Target, reverse transcriptase from Ditrysia: MYLAEQNCLVLNPTKSKFIVLGSKKQVSSILSATPEIKIMGENIQRVETARNLGLTMDPELRFEMHIGNVIRNCFYRLKILYRFRQYLSEPLRRRLVDSLVLSRLNYCDVVYGPCLLSRTDRLIQRVQNACARFCFNIPRRSHVTSFLNDANILKMAARRDLHMATLLFGIFKKQSPKYLYDKIIWKQDNARYSLHPTTNPLSMPSYRTSAFRGSFKFRATRCWNCIPPPCRSKNSKHGFKHVYIQYLLLHQKQR

Starting nanobody, numbered sequentially: QVQLQESGGGLVQAGGSLRLSCAASGYTFSDSLNAWYRQAPGKEREFVAAIAIGGFTKYADSVKGRFTISRDNAKNTVYLQMNSLKPEDTAVYYCAANDTRRDYYSDYWGQGTQVTVSS

This is the structural model for those sequences.
């Protein structure tokens, strides 16, 4: 019995598809052994990618197809904005890029970010670099990073770090939602340590597979333990975000 | 009206020391990211040092161990203590303050102060 029937939903088998998740070796083993899957007597098509809540998922959950689609959309939007560039002030160009272009990469970035390949991370950064050239008067041979630093703009990887860290601070401060809070290993730390839940480091879990290494539990633990204790000791999410933004910007200025 | 005013520049012999100060009017440094930059004639402006909330500091490799950035929130002033000065430290030094409470309007710069190191 499917959840759709219990919620007064009617399945359409001709629109239904399935995806097999796992390593390439695991997927090949499953496909060679699996009979056809049917709903209402119709065979259901297997796909290599599937969309869920605005994310395009792949078998290894690396999100390469998803990010490729988002990047193409970002460049398309930036091309449209260039038609109006001469009529826009620099502050307005920055606001438009943030709201209409880079916002596409912000969506669910705590989900896709930790599993990104270095090549995909670089492609994301190229979108922001193109946005910076739209916003600023950057000499053709100058590197974009110095202009980002001067304007206090976090590079895309650091933005993802900020978003994850801010999410975790909120989860730990409020101890909710419970299902995310319970997945974190700090219950192995004495319950007395939870009286100030944002100050203590978490125990790093062991791992045996790259799939676990990409899990929320492992990623959240690594992220949290890299945050400096002065940031974690703040009383509010706003105060935490403020200090952590400055920490990230400080580290970015090394270049 | 926000204004940053650098002071403490001047002429000094190699091996000497200077302390630069940056005072703000119309702006409070306590929650800002503060930085020093320098620009030598014919060169691009370069990062020197920065200080964030919580006392985190960062230095350019060329000045590590010789320069120290600090902030006095009671005096609303940022300092750059420069020791063991070299002729290559000769530049105009700029103070910058960045208000991270405002996501995109945080760029305040001083007018600069000249530091000249003679051999």
């Amino acid at each position: 019995m499917y959840l759709a029937e219990q919620n007064c939903l009617v399945l359409n088998p001709t629109k239904s598809k399935f995806i097999v998740l796992g390593s390439k070796k695991q997927v090949s083993s499953i496909l060679s052994a699996t009979p056809e899957i049917k709903i209402m007597g119709e065979n259901i098509q297997r796909v290599e990618t599937a969309r869920n809540l605005g994310l395009t998922m792949d078998p290894e959950l690396r999100f390469e197809m998803h990010i490729g689609n988002v990047i193409r959309n970002c460049f398309y939007r930036l091309k449209i904005l260039y038609r109006f560039r001469q009529y826009l002030s620099e502050p307005l160009r920055r606001r438009l890029v943030d709201s209409l272009v880079l916002s596409r990469l912000n969506y669910c970035d705590v989900v896709y970010g930790p599993c990104l390949l270095s090549r995909t991370d670089r492609l994301i950064q190229r979108v922001q670099n193109a946005c910076a050239r739209f916003c600023f008067n950057i000499p053709r041979r100058s590197h974009v990073t110095s202009f980002l630093n001067d304007a206090n703009i976090l590079k895309m990887a650091a933005r993802r770090d900020l978003h994850m860290a801010t999410l975790l601070f909120g989860i730990f401060k409020k101890q909710s939602p419970k299902y995310l809070y319970d997945k974190i290993i700090w219950k192995q730390d004495n319950a007395r340590y939870s009286l100030h839940p944002t100050t203590n480091p978490l125990s790093m879990p062991s791992y045996r597979t790259s799939a676990f290494r990409g899990s929320f539990k492992f990623r959240a633990t690594r992220c949290w333990n890299c945050i400096p204790p002065p940031c974690r000791s703040k009383n509010s999410k706003h105060g935490f975000k403020h200090v952590y933004i400055q920490y990230l910007l400080l580290h970015q200025k090394q270049r | 009206q926000v204004q940053l005013q650098e002071s403490g520049g001047g002429l000094v012999q190699a091996g000497g020391s200077l302390r630069l100060s940056c005072a703000a009017s119309g702006y409070t440094f306590s929650d800002s990211l503060n930085a020093w930059y320098r620009q030598a004639p014919g060169k691009e402006r370069e990062f020197v040092a920065a200080i964030a909330i919580g006392g985190f500091t960062k230095y350019a490799d060329s000045v590590k161990g010789r320069f120290t950035i600090s902030r006095d929130n009671a005096k609303n002033t940022v300092y750059l203590q420069m020791n063991s000065l070299k002729p290559e430290d000769t530049a105009v030094y700029y103070c910058a303050a960045n208000d991270t409470r405002r996501d995109y309007y945080s760029d305040y710069w001083g007018q600069g102060t000249q530091v000249t190191v003679s051999s």

All structures and binding outcomes here are computed predictions, not measurements.

## Candidate 1

What happens on swapping the binder's tyrosine 105 to glutamate and aspartate 107 to leucine?

Prediction: It binds more weakly than the starting design, which remains the reference. In CDR3, Tyr105 touches target Pro91 and hydrogen-bonds to Arg95, while binder Asp107 bonds to target Asn152. Losing these contacts may matter, but the candidate cannot be placed reliably.

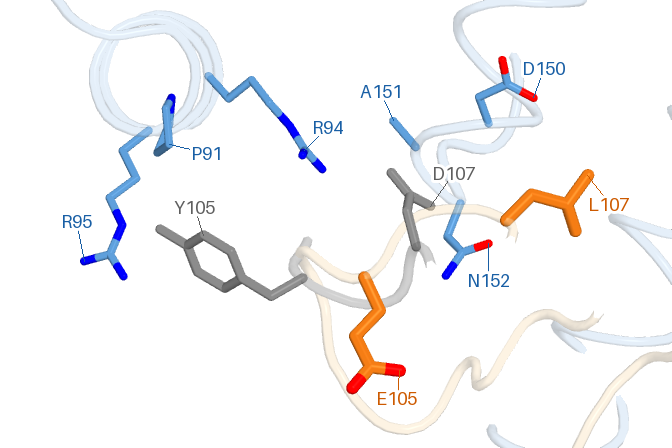
Tyrosine 105 to glutamate and aspartate 107 to leucine (old gray, new orange), near target Arg95 and Asn152 (blue). Throughout, dashed lines are the polar contacts of just the one model drawn; some don't hold up in repeat predictions, and the text doesn't count them.

## Candidate 2

What does aspartate 31 to tyrosine do in CDR1?

Prediction: Binding is tighter, making this the reference. Position 31 keeps its backbone hydrogen bond to target Gln246 and adds one to His242, while binder Tyr105 loses its bond to target Arg95. The gain may reflect backbone placement more than the ring.

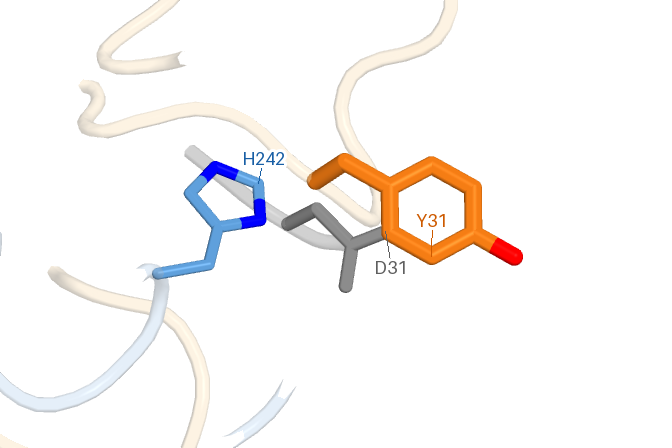
Aspartate 31 to tyrosine, beside target His242.

## Candidate 3

How does isoleucine 53 to valine fare in CDR2?

Prediction: The nanobody binds more weakly. Valine, one carbon smaller, still holds target Gln246 but no longer reaches His242 or Val243, suggesting a loss of useful packing.

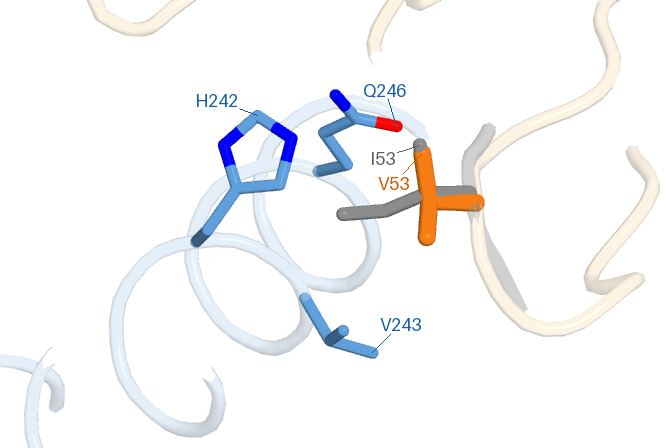
Isoleucine 53 to valine, with target His242, Val243 and Gln246.

## Candidate 4

What if the binder combines leucine 33 to isoleucine with aspartate 99 to leucine?

Prediction: Far weaker binding is expected, with no dependable pose. In the reference, CDR1's Leu33 rests against target Gln246 and Leu249, whereas CDR3's Asp99 has no steady partner. These contacts do not identify the cause.

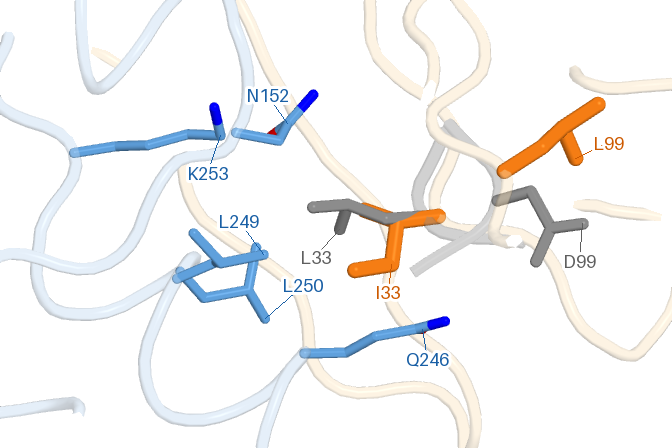
Leucine 33 to isoleucine and aspartate 99 to leucine, overlaid on the earlier pose near target Gln246 and Leu249.

## Candidate 5

What follows from swapping the binder's lysine 58 to alanine, asparagine 98 to isoleucine and aspartate 107 to threonine?

Prediction: This candidate binds more tightly and becomes the reference. Ala58 in CDR2 keeps target Leu250 and adds Gln254. In CDR3, Ile98 still meets target Asn152, and a Thr107 hydrogen bond to that residue replaces aspartate's salt bridge with target Arg94. Binder Tyr105 gains contact with target Ile245 and a backbone bond to Asn152. A closer fit is plausible, but no swap earns the credit alone.

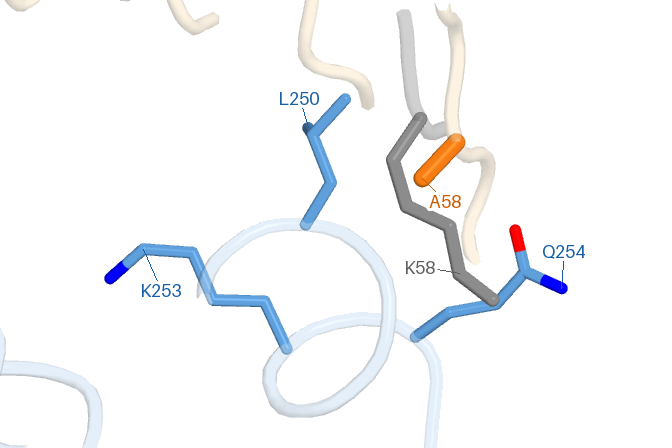
Lysine 58 to alanine, near target Leu250 and Gln254.

## Candidate 6

How does the binder take tyrosine 31 to arginine, isoleucine 53 to arginine and threonine 100 to alanine?

Prediction: It binds far more weakly, and its placement is uncertain. The original residues all engage target His242 and Gln246. Alanine lacks threonine's hydrogen-bonding hydroxyl, and the long, charged arginines may crowd this helix.

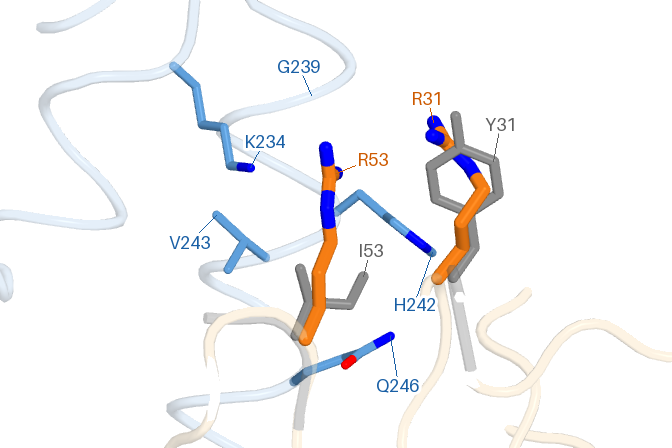
Isoleucine 53 and tyrosine 31 to arginine, overlaid on the earlier pose near target His242 and Gln246.

## Candidate 7

What about the binder's tyrosine 59 to glutamate, isoleucine 98 to valine and tyrosine 105 to lysine?

Prediction: Binding is much weaker, with no trustworthy pose. The reference uses Tyr59's backbone to bond target Gln254, Ile98 to touch target Asn152, and Tyr105 to cover target Asn152 and Ile245. Lysine may replace that ring poorly, though its effect is not isolated.

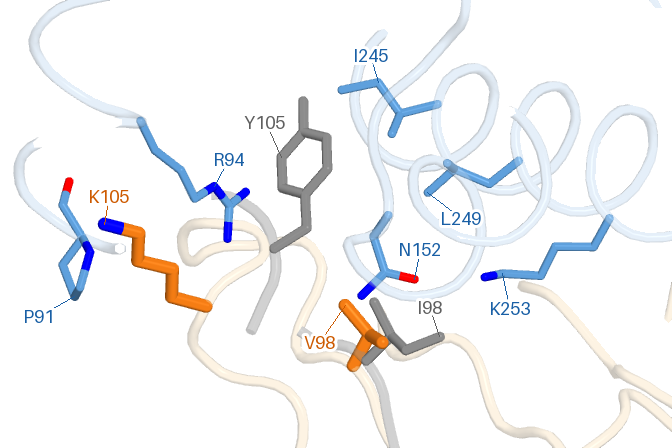
Tyrosine 105 to lysine and isoleucine 98 to valine, overlaid on the earlier pose near target Asn152 and Ile245.

## Candidate 8

What do isoleucine 53 to valine, isoleucine 98 to arginine and threonine 100 to leucine do to the binder?

Prediction: It binds far more weakly and cannot be positioned reliably. Val53 is already unfavorable alone. Leu100 cannot make threonine's side-chain hydrogen bonds near target His242 and Gln246, and Arg98 may be too bulky beside target Asn152.

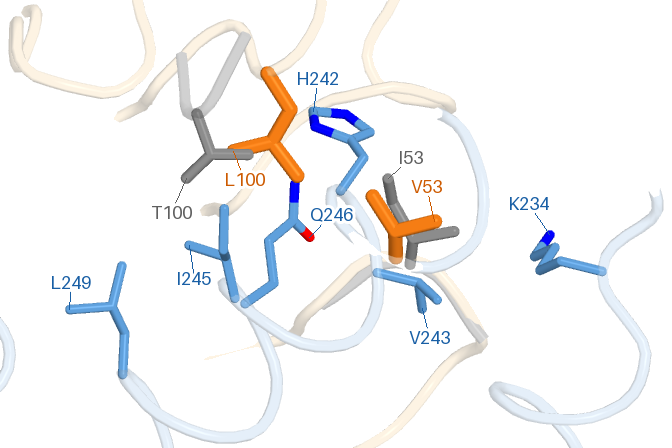
Threonine 100 to leucine and isoleucine 53 to valine, overlaid on the earlier pose near target His242 and Gln246.

## Candidate 9

How do tyrosine 31 to glutamate and leucine 33 to isoleucine work together in CDR1?

Prediction: Tighter binding makes this the reference. Glu31 keeps the backbone bonds to target His242 and Gln246, so these need no ring. Ile33 extends its position's packing from target Gln246 to Leu249 and Leu250, plausibly a better hydrophobic fit. Elsewhere, binder Phe56 gains target Val243 and binder Tyr104 bonds to target Asp98, while binder Thr100 leaves target Ile245. Since Ile33 is tolerated here, Leu99 is the likelier problem in candidate 4, although the backgrounds differ.

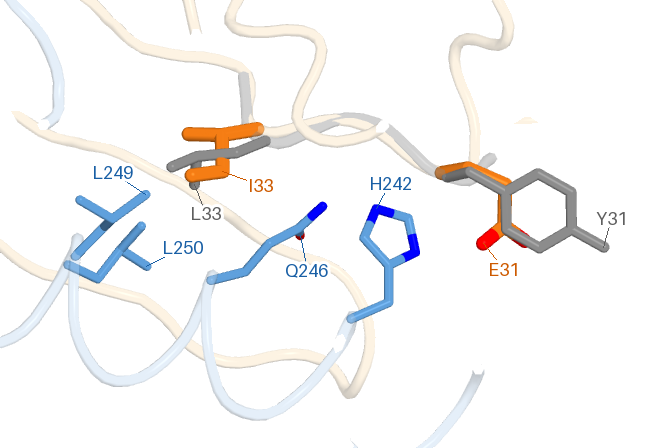
Leucine 33 to isoleucine and tyrosine 31 to glutamate, with target His242, Gln246, Leu249 and Leu250.

## Candidate 10

What comes of pairing isoleucine 53 to valine with glycine 54 to valine in CDR2?

Prediction: Binding is about the same, and the reference stays. Val53 loses target His242, as does a hydrogen bond from binder Thr100. Val54 settles against target Pro230, which glycine only grazes, perhaps offsetting those losses.

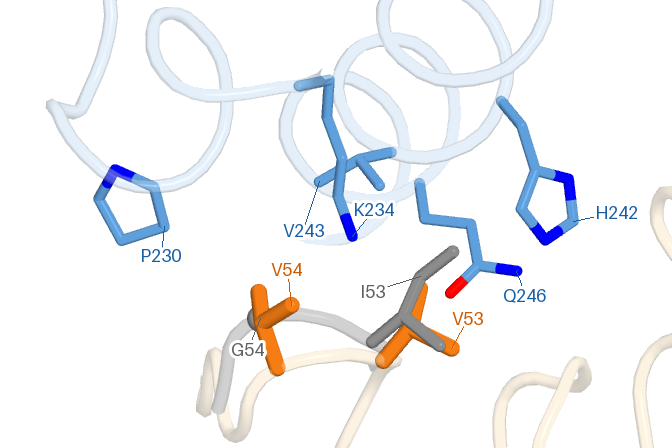
Isoleucine 53 and glycine 54 to valine, near target Pro230, His242 and Val243.

## Candidate 11

What is the effect of alanine 58 to methionine in CDR2?

Prediction: The nanobody binds far more weakly. Met58 adds target His251, and binder Ile98 gains target Lys253. However, binder Ala50 and Ala52 lose target Leu250, and framework Phe47 loses target Lys253. The longer side chain seems to prop the surfaces apart.

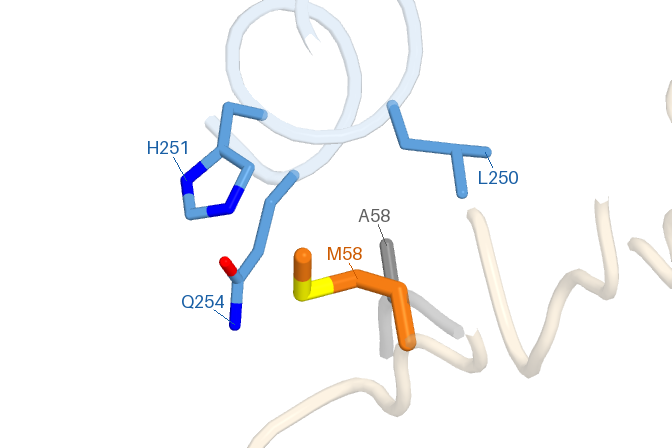
Alanine 58 to methionine, with target Leu250, His251 and Gln254.

## Candidate 12

How does the binder respond to threonine 57 to valine and serine 106 to arginine?

Prediction: Binding is essentially unchanged, and neither swap is kept. Before and after, position 57 only brushes target Leu250 and Gln254, and position 106 skims target Asn152. Such marginal contact probably explains the tolerance.

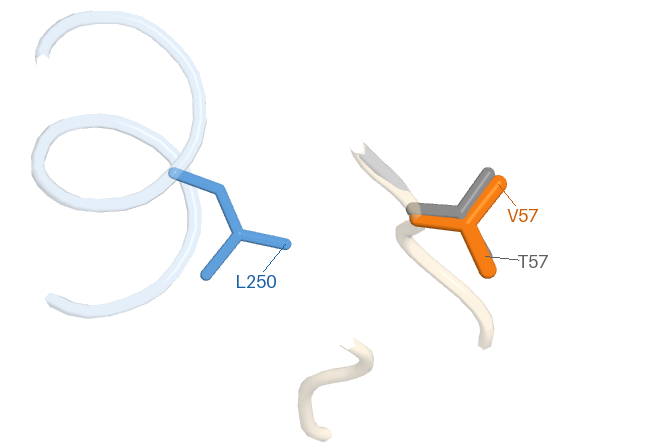
Threonine 57 to valine, beside target Leu250.

## Candidate 13

What does alanine 52 to asparagine do in CDR2?

Prediction: Much weaker binding results, without a reliable pose. Ala52 sits against target Gln246 and Leu250, where a larger, polar amide probably does not fit.

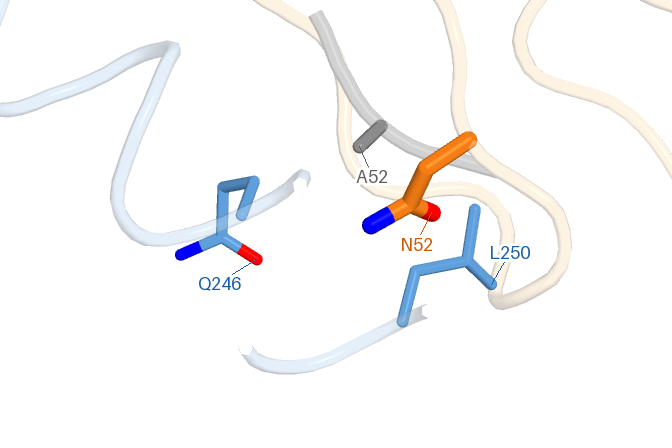
Alanine 52 to asparagine, with target Gln246 and Leu250.

## Candidate 14

What if the binder carries alanine 52 to valine and aspartate 103 to methionine?

Prediction: It binds far more weakly, leaving its placement unresolved. Asp103 in CDR3 has no steady target contact, so suspicion falls on Val52. Although nonpolar, its branched side chain may crowd target Gln246 and Leu250.

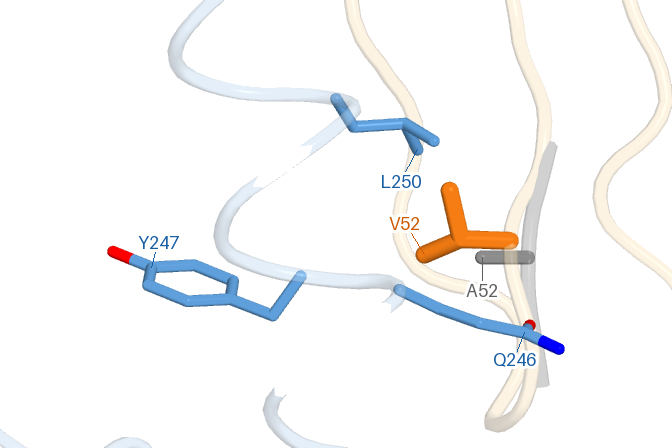
Alanine 52 to valine, overlaid on the earlier pose near target Gln246, Tyr247 and Leu250.

## Candidate 15

How do alanine 52 to threonine, alanine 58 to glutamine and tyrosine 59 to glutamate fare in CDR2?

Prediction: Binding is far weaker, and no convincing pose emerges. Both alanines lie against target Leu250, so enlarging them may obstruct it. Binder Tyr59 bonds to target Gln254 through its backbone, leaving glutamate's role unclear.

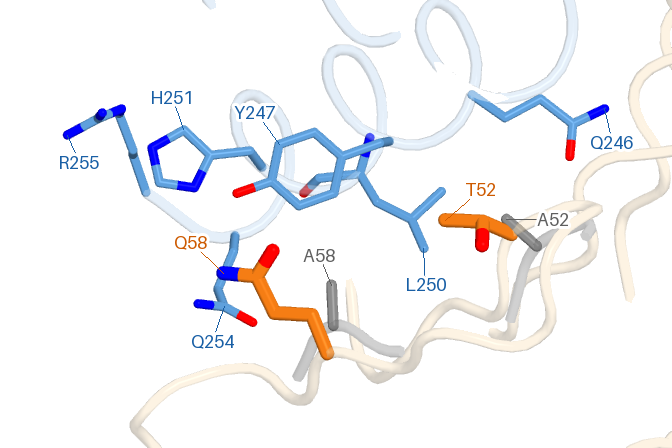
Alanine 58 to glutamine and alanine 52 to threonine, overlaid on the earlier pose near target Leu250 and Gln254.

## Candidate 16

What happens with the binder's tyrosine 59 to glutamine and tyrosine 104 to leucine?

Prediction: It binds about as tightly, so the reference stands. Gln59 preserves the backbone bond to target Gln254. Leu104 keeps target Arg94 and gains Pro91, but gives up Arg95 and the hydrogen bond to Asp98, apparently an even trade.

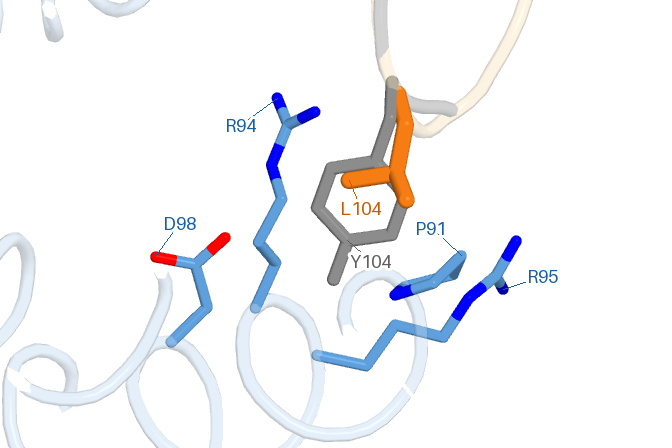
Tyrosine 104 to leucine, with target Pro91, Arg94, Arg95 and Asp98.

## What the predictions favor

Candidate 9 is the best overall, predicted to bind far more tightly than the start, with a confidently modelled interface. It carries the new residues Glu31, Ile33, Ala58, Ile98 and Thr107.

Final nanobody: QVQLQESGGGLVQAGGSLRLSCAASGYTFSESINAWYRQAPGKEREFVAAIAIGGFTAYADSVKGRFTISRDNAKNTVYLQMNSLKPEDTAVYYCAAIDTRRDYYSTYWGQGTQVTVSS

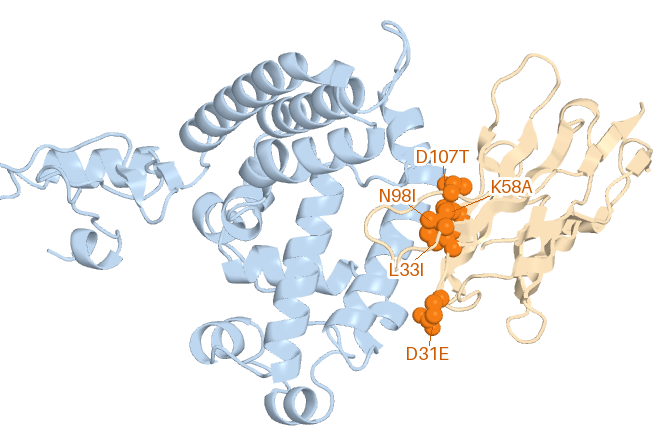
The final complex, target pale blue and binder pale orange, with changed side chains as orange spheres.

The predictions favor a close fit along the target's helical stretch from His242 to Gln254. On the binder, that means hydrophobic packing from Ile33, Ile53 and Phe56, small alanines at 52 and 58, backbone hydrogen bonds from 31, 53 and 59, and a hydroxyl at 100. Binder Ile98, Tyr105 and Thr107 add nonpolar, aromatic and hydrogen-bonding contacts around target Asn152, although the CDR3 preferences rest on combined swaps.

Binder positions 31, 57, 59, 104 and 106 appear to tolerate some variety. Avoid shortening Ile53 on its own and, above all, adding bulk at binder positions 52 or 58, where target Leu250 seems to leave little room.